# A nanobody against a bacterial YdhG-like protein

The target is a bacterial protein containing a YdhG-like domain, and the sequence here may cover just that domain. The site spans several β-strands and their neighbouring loops, mixing aromatic, aliphatic and charged side chains.

Target sequence: MALSALDDKSKVPDVKELKRVLGRSHEHWESLITFLKSEYEPLDQMWNFGGKNWGWSLRLKQKKRTVLYMTPCEGNILVGFVLGEKAVKAAHESALPKSVLTVIDKAKKYAEGRGVRIEVGNKKDCEVVKKLAAIKMNN

Starting nanobody (VHH): EVQLVESGGGLVQPGGSLRLSCVGSGRSISDYIMGWYRQAPGQEPEFLARILTDGSTNYADSVKGRFTISRDLAKSTVYLQMDYLKPEDTAVYYCNASSFIWEEDAWGQGTQVTVSS

Every structure and every shift in binding described here is computed, not measured. Residues are numbered sequentially along each chain, without an antibody numbering scheme. All changes are in the nanobody, and each variant is compared with its parent, the best design so far.

## CDR2 and CDR1

Q: In which direction does p.Asn58Arg push predicted binding?

A: Nowhere much. The CDR2 change replaces a neutral amide with a long, positive side chain, but neither version settles convincingly on the target, so there are no contacts to interpret. The starting design remains the parent.

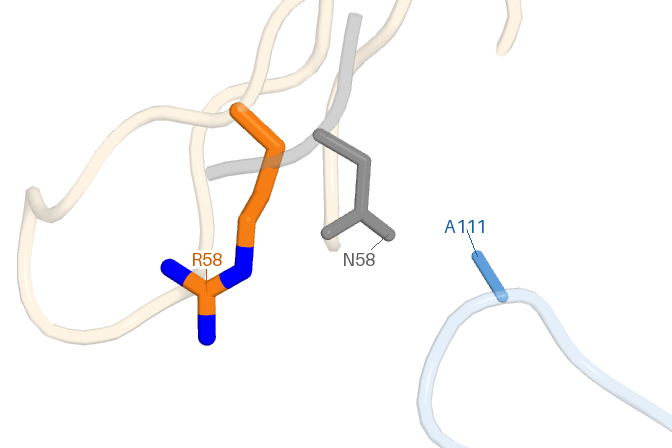
The p.Asn58Arg change near target Ala111, with the old side chain gray, the new one orange and target residues blue. Dashes in these pictures mark polar contacts in a single prediction; the text counts only contacts that most of the models share.

Q: What does p.Asp31Glu do to the modelled interaction?

A: It tightens it, and this variant becomes the parent. The CDR1 side chain keeps its charge and grows by one carbon. The earlier design has no reliable placement, and Glu31 makes no lasting contact with the target, so contacts do not explain the gain.

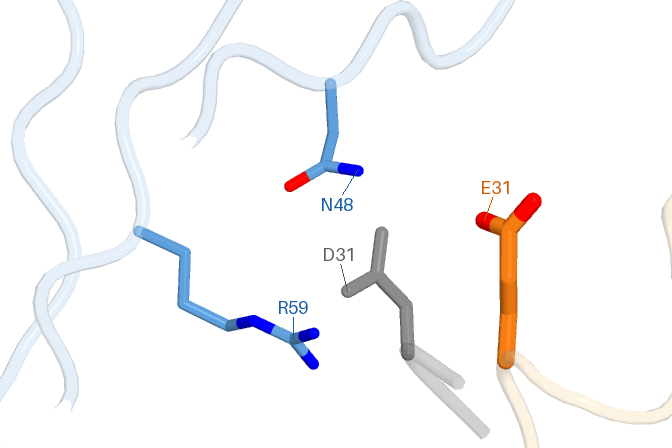
The p.Asp31Glu change with target Asn48 and Arg59.

Q: How does p.Ile33Ser rate for predicted binding?

A: Beneficial, most likely, and it is carried forward. In CDR1, Ile33 rests against target Ala111 and Glu112, while the smaller serine keeps only Glu112. Nanobody Arg50 now meets Ala111, nanobody Ser98 loses its packing there, and nanobody Phe100 loses a backbone hydrogen bond to target Arg117. A small polar residue may fit better beside this acidic loop.

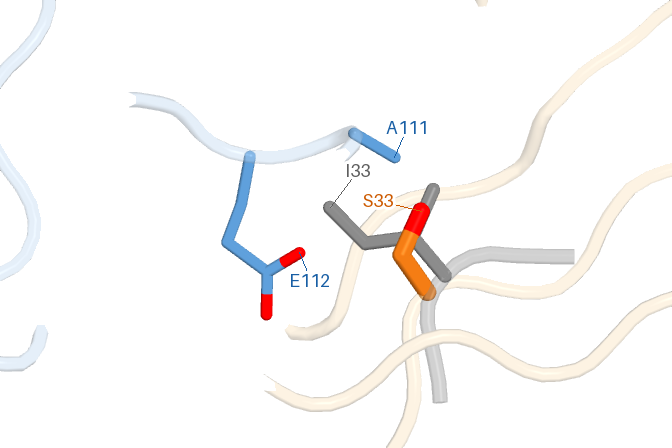
The p.Ile33Ser change with target Ala111 and Glu112.

Q: Is p.Arg27Met/p.Ser30Asn predicted to bind more strongly than the parent?

A: No, far more weakly, so the parent stays. In CDR1, Arg27 lies against target Gly50 and hydrogen-bonds to the backbone of Phe49 and Gly50, while Ser30 only grazes target Arg59. The variant has no dependable binding position. Methionine cannot supply those side-chain hydrogen bonds, which may matter, but neither change is tested alone.

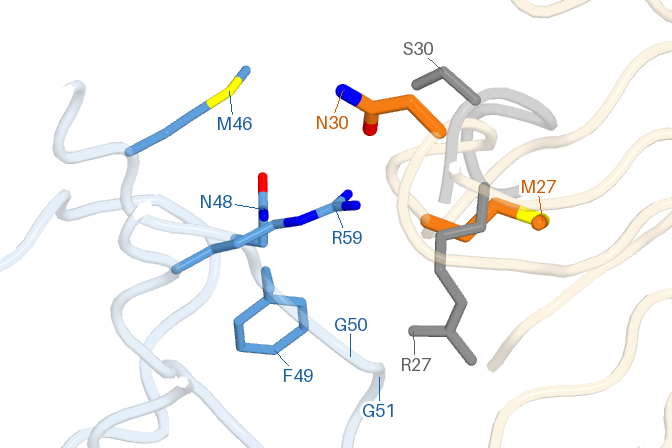
The p.Arg27Met/p.Ser30Asn changes with target Met46, Asn48, Phe49, Gly50, Gly51 and Arg59.

## CDR3 and its neighbours

Q: How would p.Ser33Thr/p.Ser99Gly alter the computed interaction?

A: It would weaken it, and both changes are dropped. Thr33 hydrogen-bonds to target Glu112, where serine simply packs. In CDR3, Gly99 loses serine's faint contact with target Tyr110 and Glu112.

The nanobody also shifts. Its Glu1 and Glu31 form salt bridges with target Lys9 and Arg59, respectively. Its Arg27 leaves target Gly50 to hydrogen-bond with Asn48, and its Asp54 leaves target Lys64. Glycine may loosen CDR3, or threonine may nudge the fit. Either way, the new polar contacts do not add up to a better design.

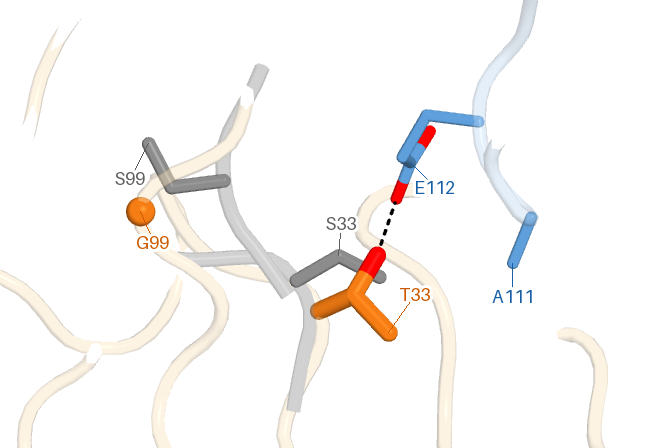
The p.Ser33Thr/p.Ser99Gly changes with target Ala111 and Glu112.

Q: Does p.Phe100Val outperform the parent in predicted binding?

A: No, it underperforms and is set aside. Phe100 in CDR3 nestles among target Tyr69, Gly80, Phe81, Val82, Tyr110, Gly115, Val116 and Arg117, with a backbone hydrogen bond to Glu112. Valine reaches only Val82, Tyr110 and Glu112. Nanobody Ile101 also loses its backbone hydrogen bond to target Arg117, and contacts with target Gly50 and Lys64 fall away. Valine is hydrophobic but seems too short to fill this pocket.

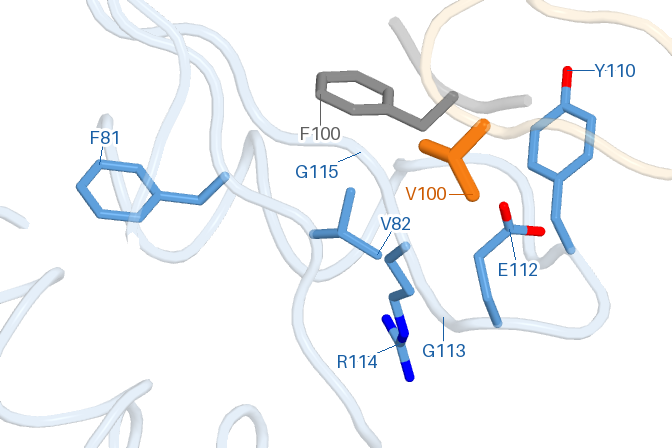
The p.Phe100Val change with target Phe81, Val82, Tyr110, Glu112 and Gly115.

Q: Which way does p.Trp102Phe move computed binding?

A: Downward, so Trp102 stays in CDR3. Both rings lie against target Asn48, Phe49, Gly50 and Trp54, and both residues make a backbone hydrogen bond to Trp54. The contacts therefore do not explain the loss, though tryptophan's broader ring may cover this glycine-rich surface more fully.

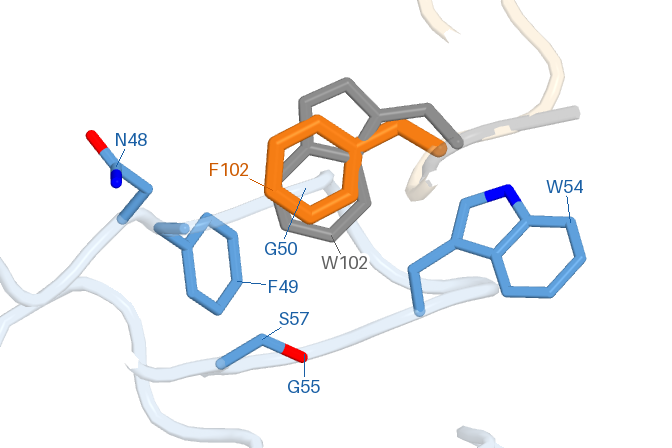
The p.Trp102Phe change with target Asn48, Phe49, Gly50, Trp54, Gly55 and Ser57.

Q: What is p.Ser99Tyr expected to do to the interaction?

A: It loosens it greatly, and the parent is kept. Ser99 just brushes target Tyr110 and Glu112, yet with tyrosine there the nanobody finds no credible placement. A bulky ring may crowd the interface or distort CDR3 next to Phe100. A residue with little contact is not necessarily free to change.

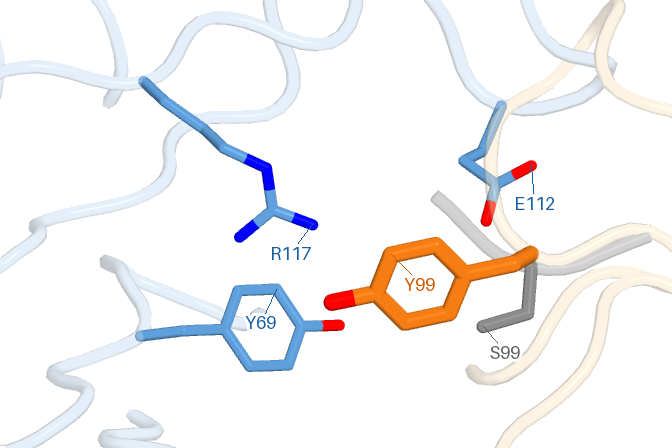
The p.Ser99Tyr variant laid onto the parent's pose, with target Tyr69, Glu112 and Arg117.

Q: How should p.Ser98Asp be rated for modelled binding?

A: Probably beneficial, and it joins the parent. Ser98 in CDR3 only skims target Tyr110, Ala111 and Glu112. Aspartate packs against Tyr110 and Ala111 and hydrogen-bonds to the Ala111 backbone. A short carboxylate is well suited to accepting a bond from a backbone NH, which plausibly steadies this contact.

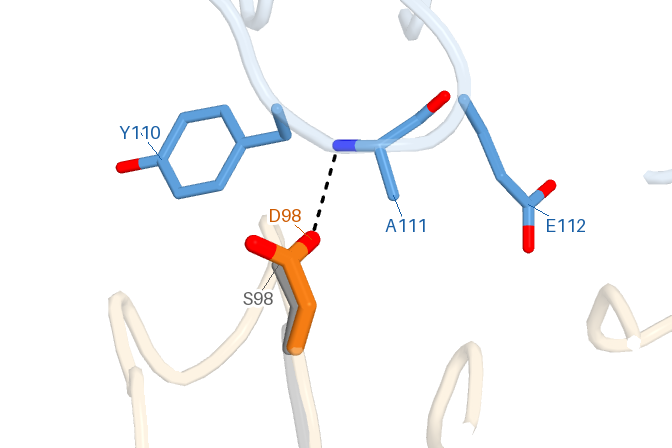
The p.Ser98Asp change with target Tyr110, Ala111 and Glu112.

## Around the central pocket

Q: Is p.Glu31Asp/p.Ile101Leu a stronger predicted binder than the parent?

A: Yes, stronger, and both changes are kept. In CDR1, Glu31 now packs against target Asn48, whereas the restored aspartate only lightly meets Asn48 and Arg59. In CDR3, leucine keeps isoleucine's contact with target Tyr69 and its backbone hydrogen bond to Arg117.

Nearby, nanobody Ser30 and Phe100 gain backbone hydrogen bonds to target Arg59 and Arg117, respectively. The loops may be seated better, although neither change can take the credit alone. Glutamate's earlier advantage at position 31 may depend on its surroundings.

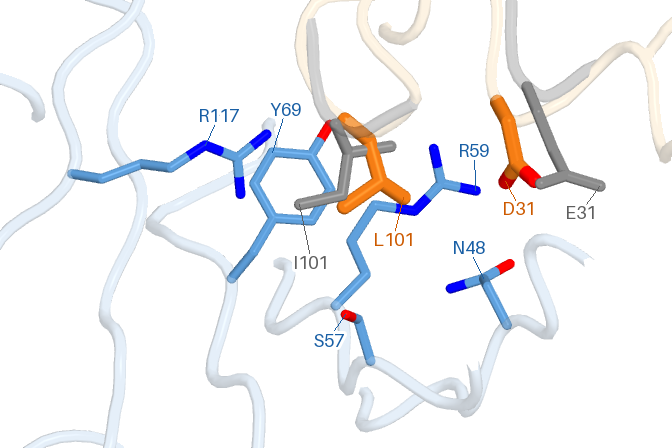
The p.Glu31Asp/p.Ile101Leu changes with target Asn48, Ser57, Arg59, Tyr69 and Arg117.

Q: How would p.Asp54Glu affect the predicted interaction?

A: It likely wouldn't alter it, so Asp54 remains. Either acid at this CDR2 position rests against target Lys64. Lysine's flexible side chain can probably accommodate both lengths.

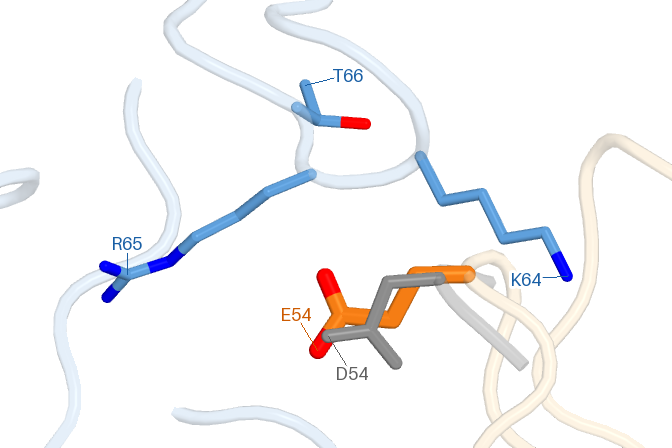
The p.Asp54Glu change with target Lys64, Arg65 and Thr66.

Q: Does p.Leu52Gly/p.Asp98Ile beat the parent in computed binding?

A: No, it falls far behind and is discarded. Leu52 in CDR2 leans on target Glu112, which glycine hardly reaches. Ile98 keeps contact with target Tyr110 but loses aspartate's packing and hydrogen bond at Ala111. Both changes remove support from the same target loop, and their shares of the loss cannot be separated.

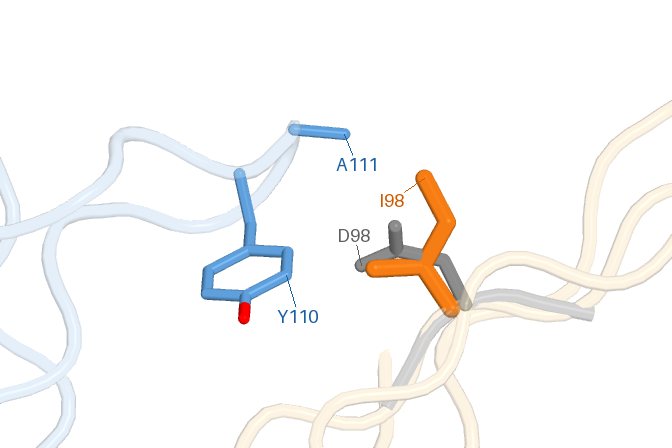
The p.Asp98Ile change with target Tyr110 and Ala111.

Q: In which direction does p.Arg27Asn/p.Ser30Glu take predicted binding?

A: Upward, making this the new parent. Asn27 still lies against target Gly50 but gives up arginine's hydrogen bond to its backbone. Glu30 retains the backbone hydrogen bond to target Arg59 and adds packing against Met46.

That extra reach may help, as may a more negative CDR1 near Arg59, though the changes are not tested apart. Arginine's hydrogen bond is dispensable here, so its loss may not be the whole reason for the earlier Met27/Asn30 result.

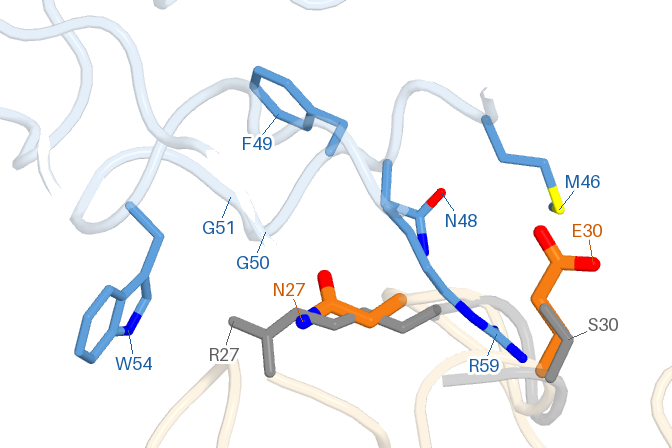
The p.Arg27Asn/p.Ser30Glu changes with target Met46, Asn48, Phe49, Gly50, Trp54 and Arg59.

## The aromatic positions of CDR3

Q: What does p.Phe100Glu do to the computed interaction?

A: It loosens it sharply and is not kept. Glutamate retains the backbone hydrogen bond to target Arg117, but its packing shrinks from the whole pocket to Tyr110. The nanobody shifts, and CDR1 loses contacts with target Asn48, Gly50 and Arg59. Together with the valine result, this suggests that the pocket needs nonpolar bulk, even with an arginine at its edge.

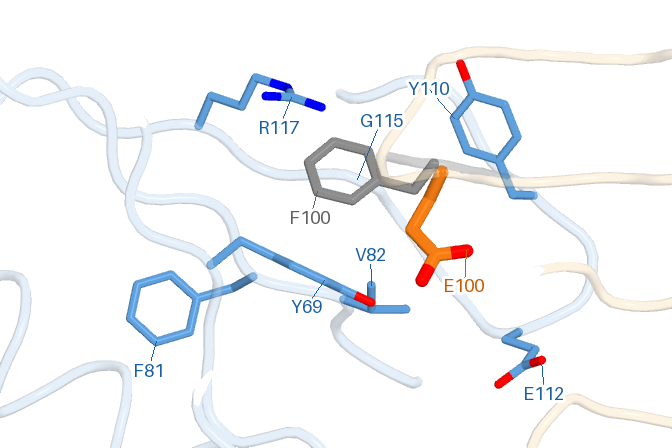
The p.Phe100Glu change with target Tyr69, Phe81, Val82, Tyr110, Glu112, Gly115 and Arg117.

Q: How does p.Asn27Arg/p.Trp102Phe rate for predicted binding?

A: Very harmful, most likely, so the parent stands. Arg27 regains its hydrogen bond to the target Gly50 backbone. Phe102 keeps the backbone hydrogen bond to target Trp54, but packs only against Gly50, no longer against Asn48, Phe49 or Trp54.

Nanobody Asp31 trades packing on target Asn48 for a salt bridge with Arg59, and nanobody Leu101 moves against Asn48. Backbone hydrogen bonds from nanobody Glu30 to target Arg59 and from Leu101 to target Arg117 disappear. Phe102 alone was unfavorable in an earlier parent, so it probably contributes, but Arg27 may too.

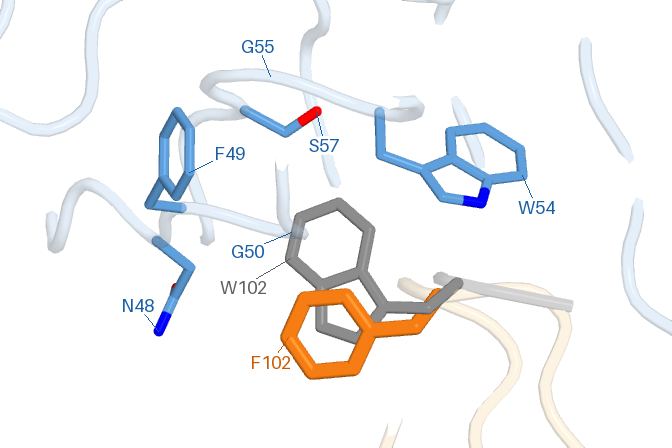
The p.Trp102Phe change with target Asn48, Phe49, Gly50, Trp54, Gly55 and Ser57.

## The whole interface

The best design carries p.Arg27Asn/p.Ser30Glu/p.Ile33Ser/p.Ser98Asp/p.Ile101Leu, with position 31 back at its original aspartate. It is predicted to bind far better than the start, through a confidently modelled interface.

Final sequence: EVQLVESGGGLVQPGGSLRLSCVGSGNSIEDYSMGWYRQAPGQEPEFLARILTDGSTNYADSVKGRFTISRDLAKSTVYLQMDYLKPEDTAVYYCNADSFLWEEDAWGQGTQVTVSS

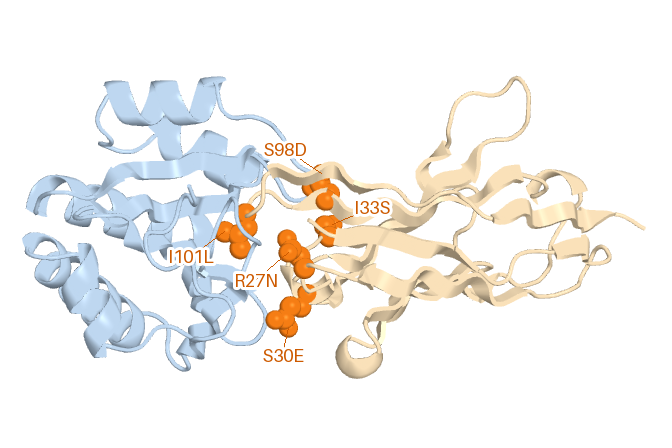
The final complex, with the target pale blue, the nanobody pale orange and side chains that differ from the start as orange spheres.

## What this target wants

The predictions favor an aromatic core in CDR3. Nanobody Phe100 fills the pocket lined by target Tyr69, Val82 and Tyr110, while nanobody Trp102 covers target Asn48 through Gly50 and Trp54. Between them, aliphatic Leu101 meets target Tyr69 and joins Phe100 in backbone hydrogen bonding to target Arg117. Nanobody Glu103, never varied, forms a salt bridge with that arginine.

At the target's Tyr110 to Glu112 loop, the models favor a short hydrogen-bond acceptor at nanobody position 98 and serine at 33 and 99. Nanobody Arg50, Leu52 and Thr53 add support there. In CDR1, Asn27 and Glu30 are favored as a pair, with Asp31 hydrogen-bonding to target Asn48. Nanobody position 54 accepts either acid beside target Lys64.

The predictions argue against a small or charged residue at 100, a smaller ring at 102 and bulk at 99. They also disfavor the pairs Met27/Asn30, Thr33/Gly99 and Gly52/Ile98, and give no reason to trade core packing or backbone hydrogen bonds for new salt bridges.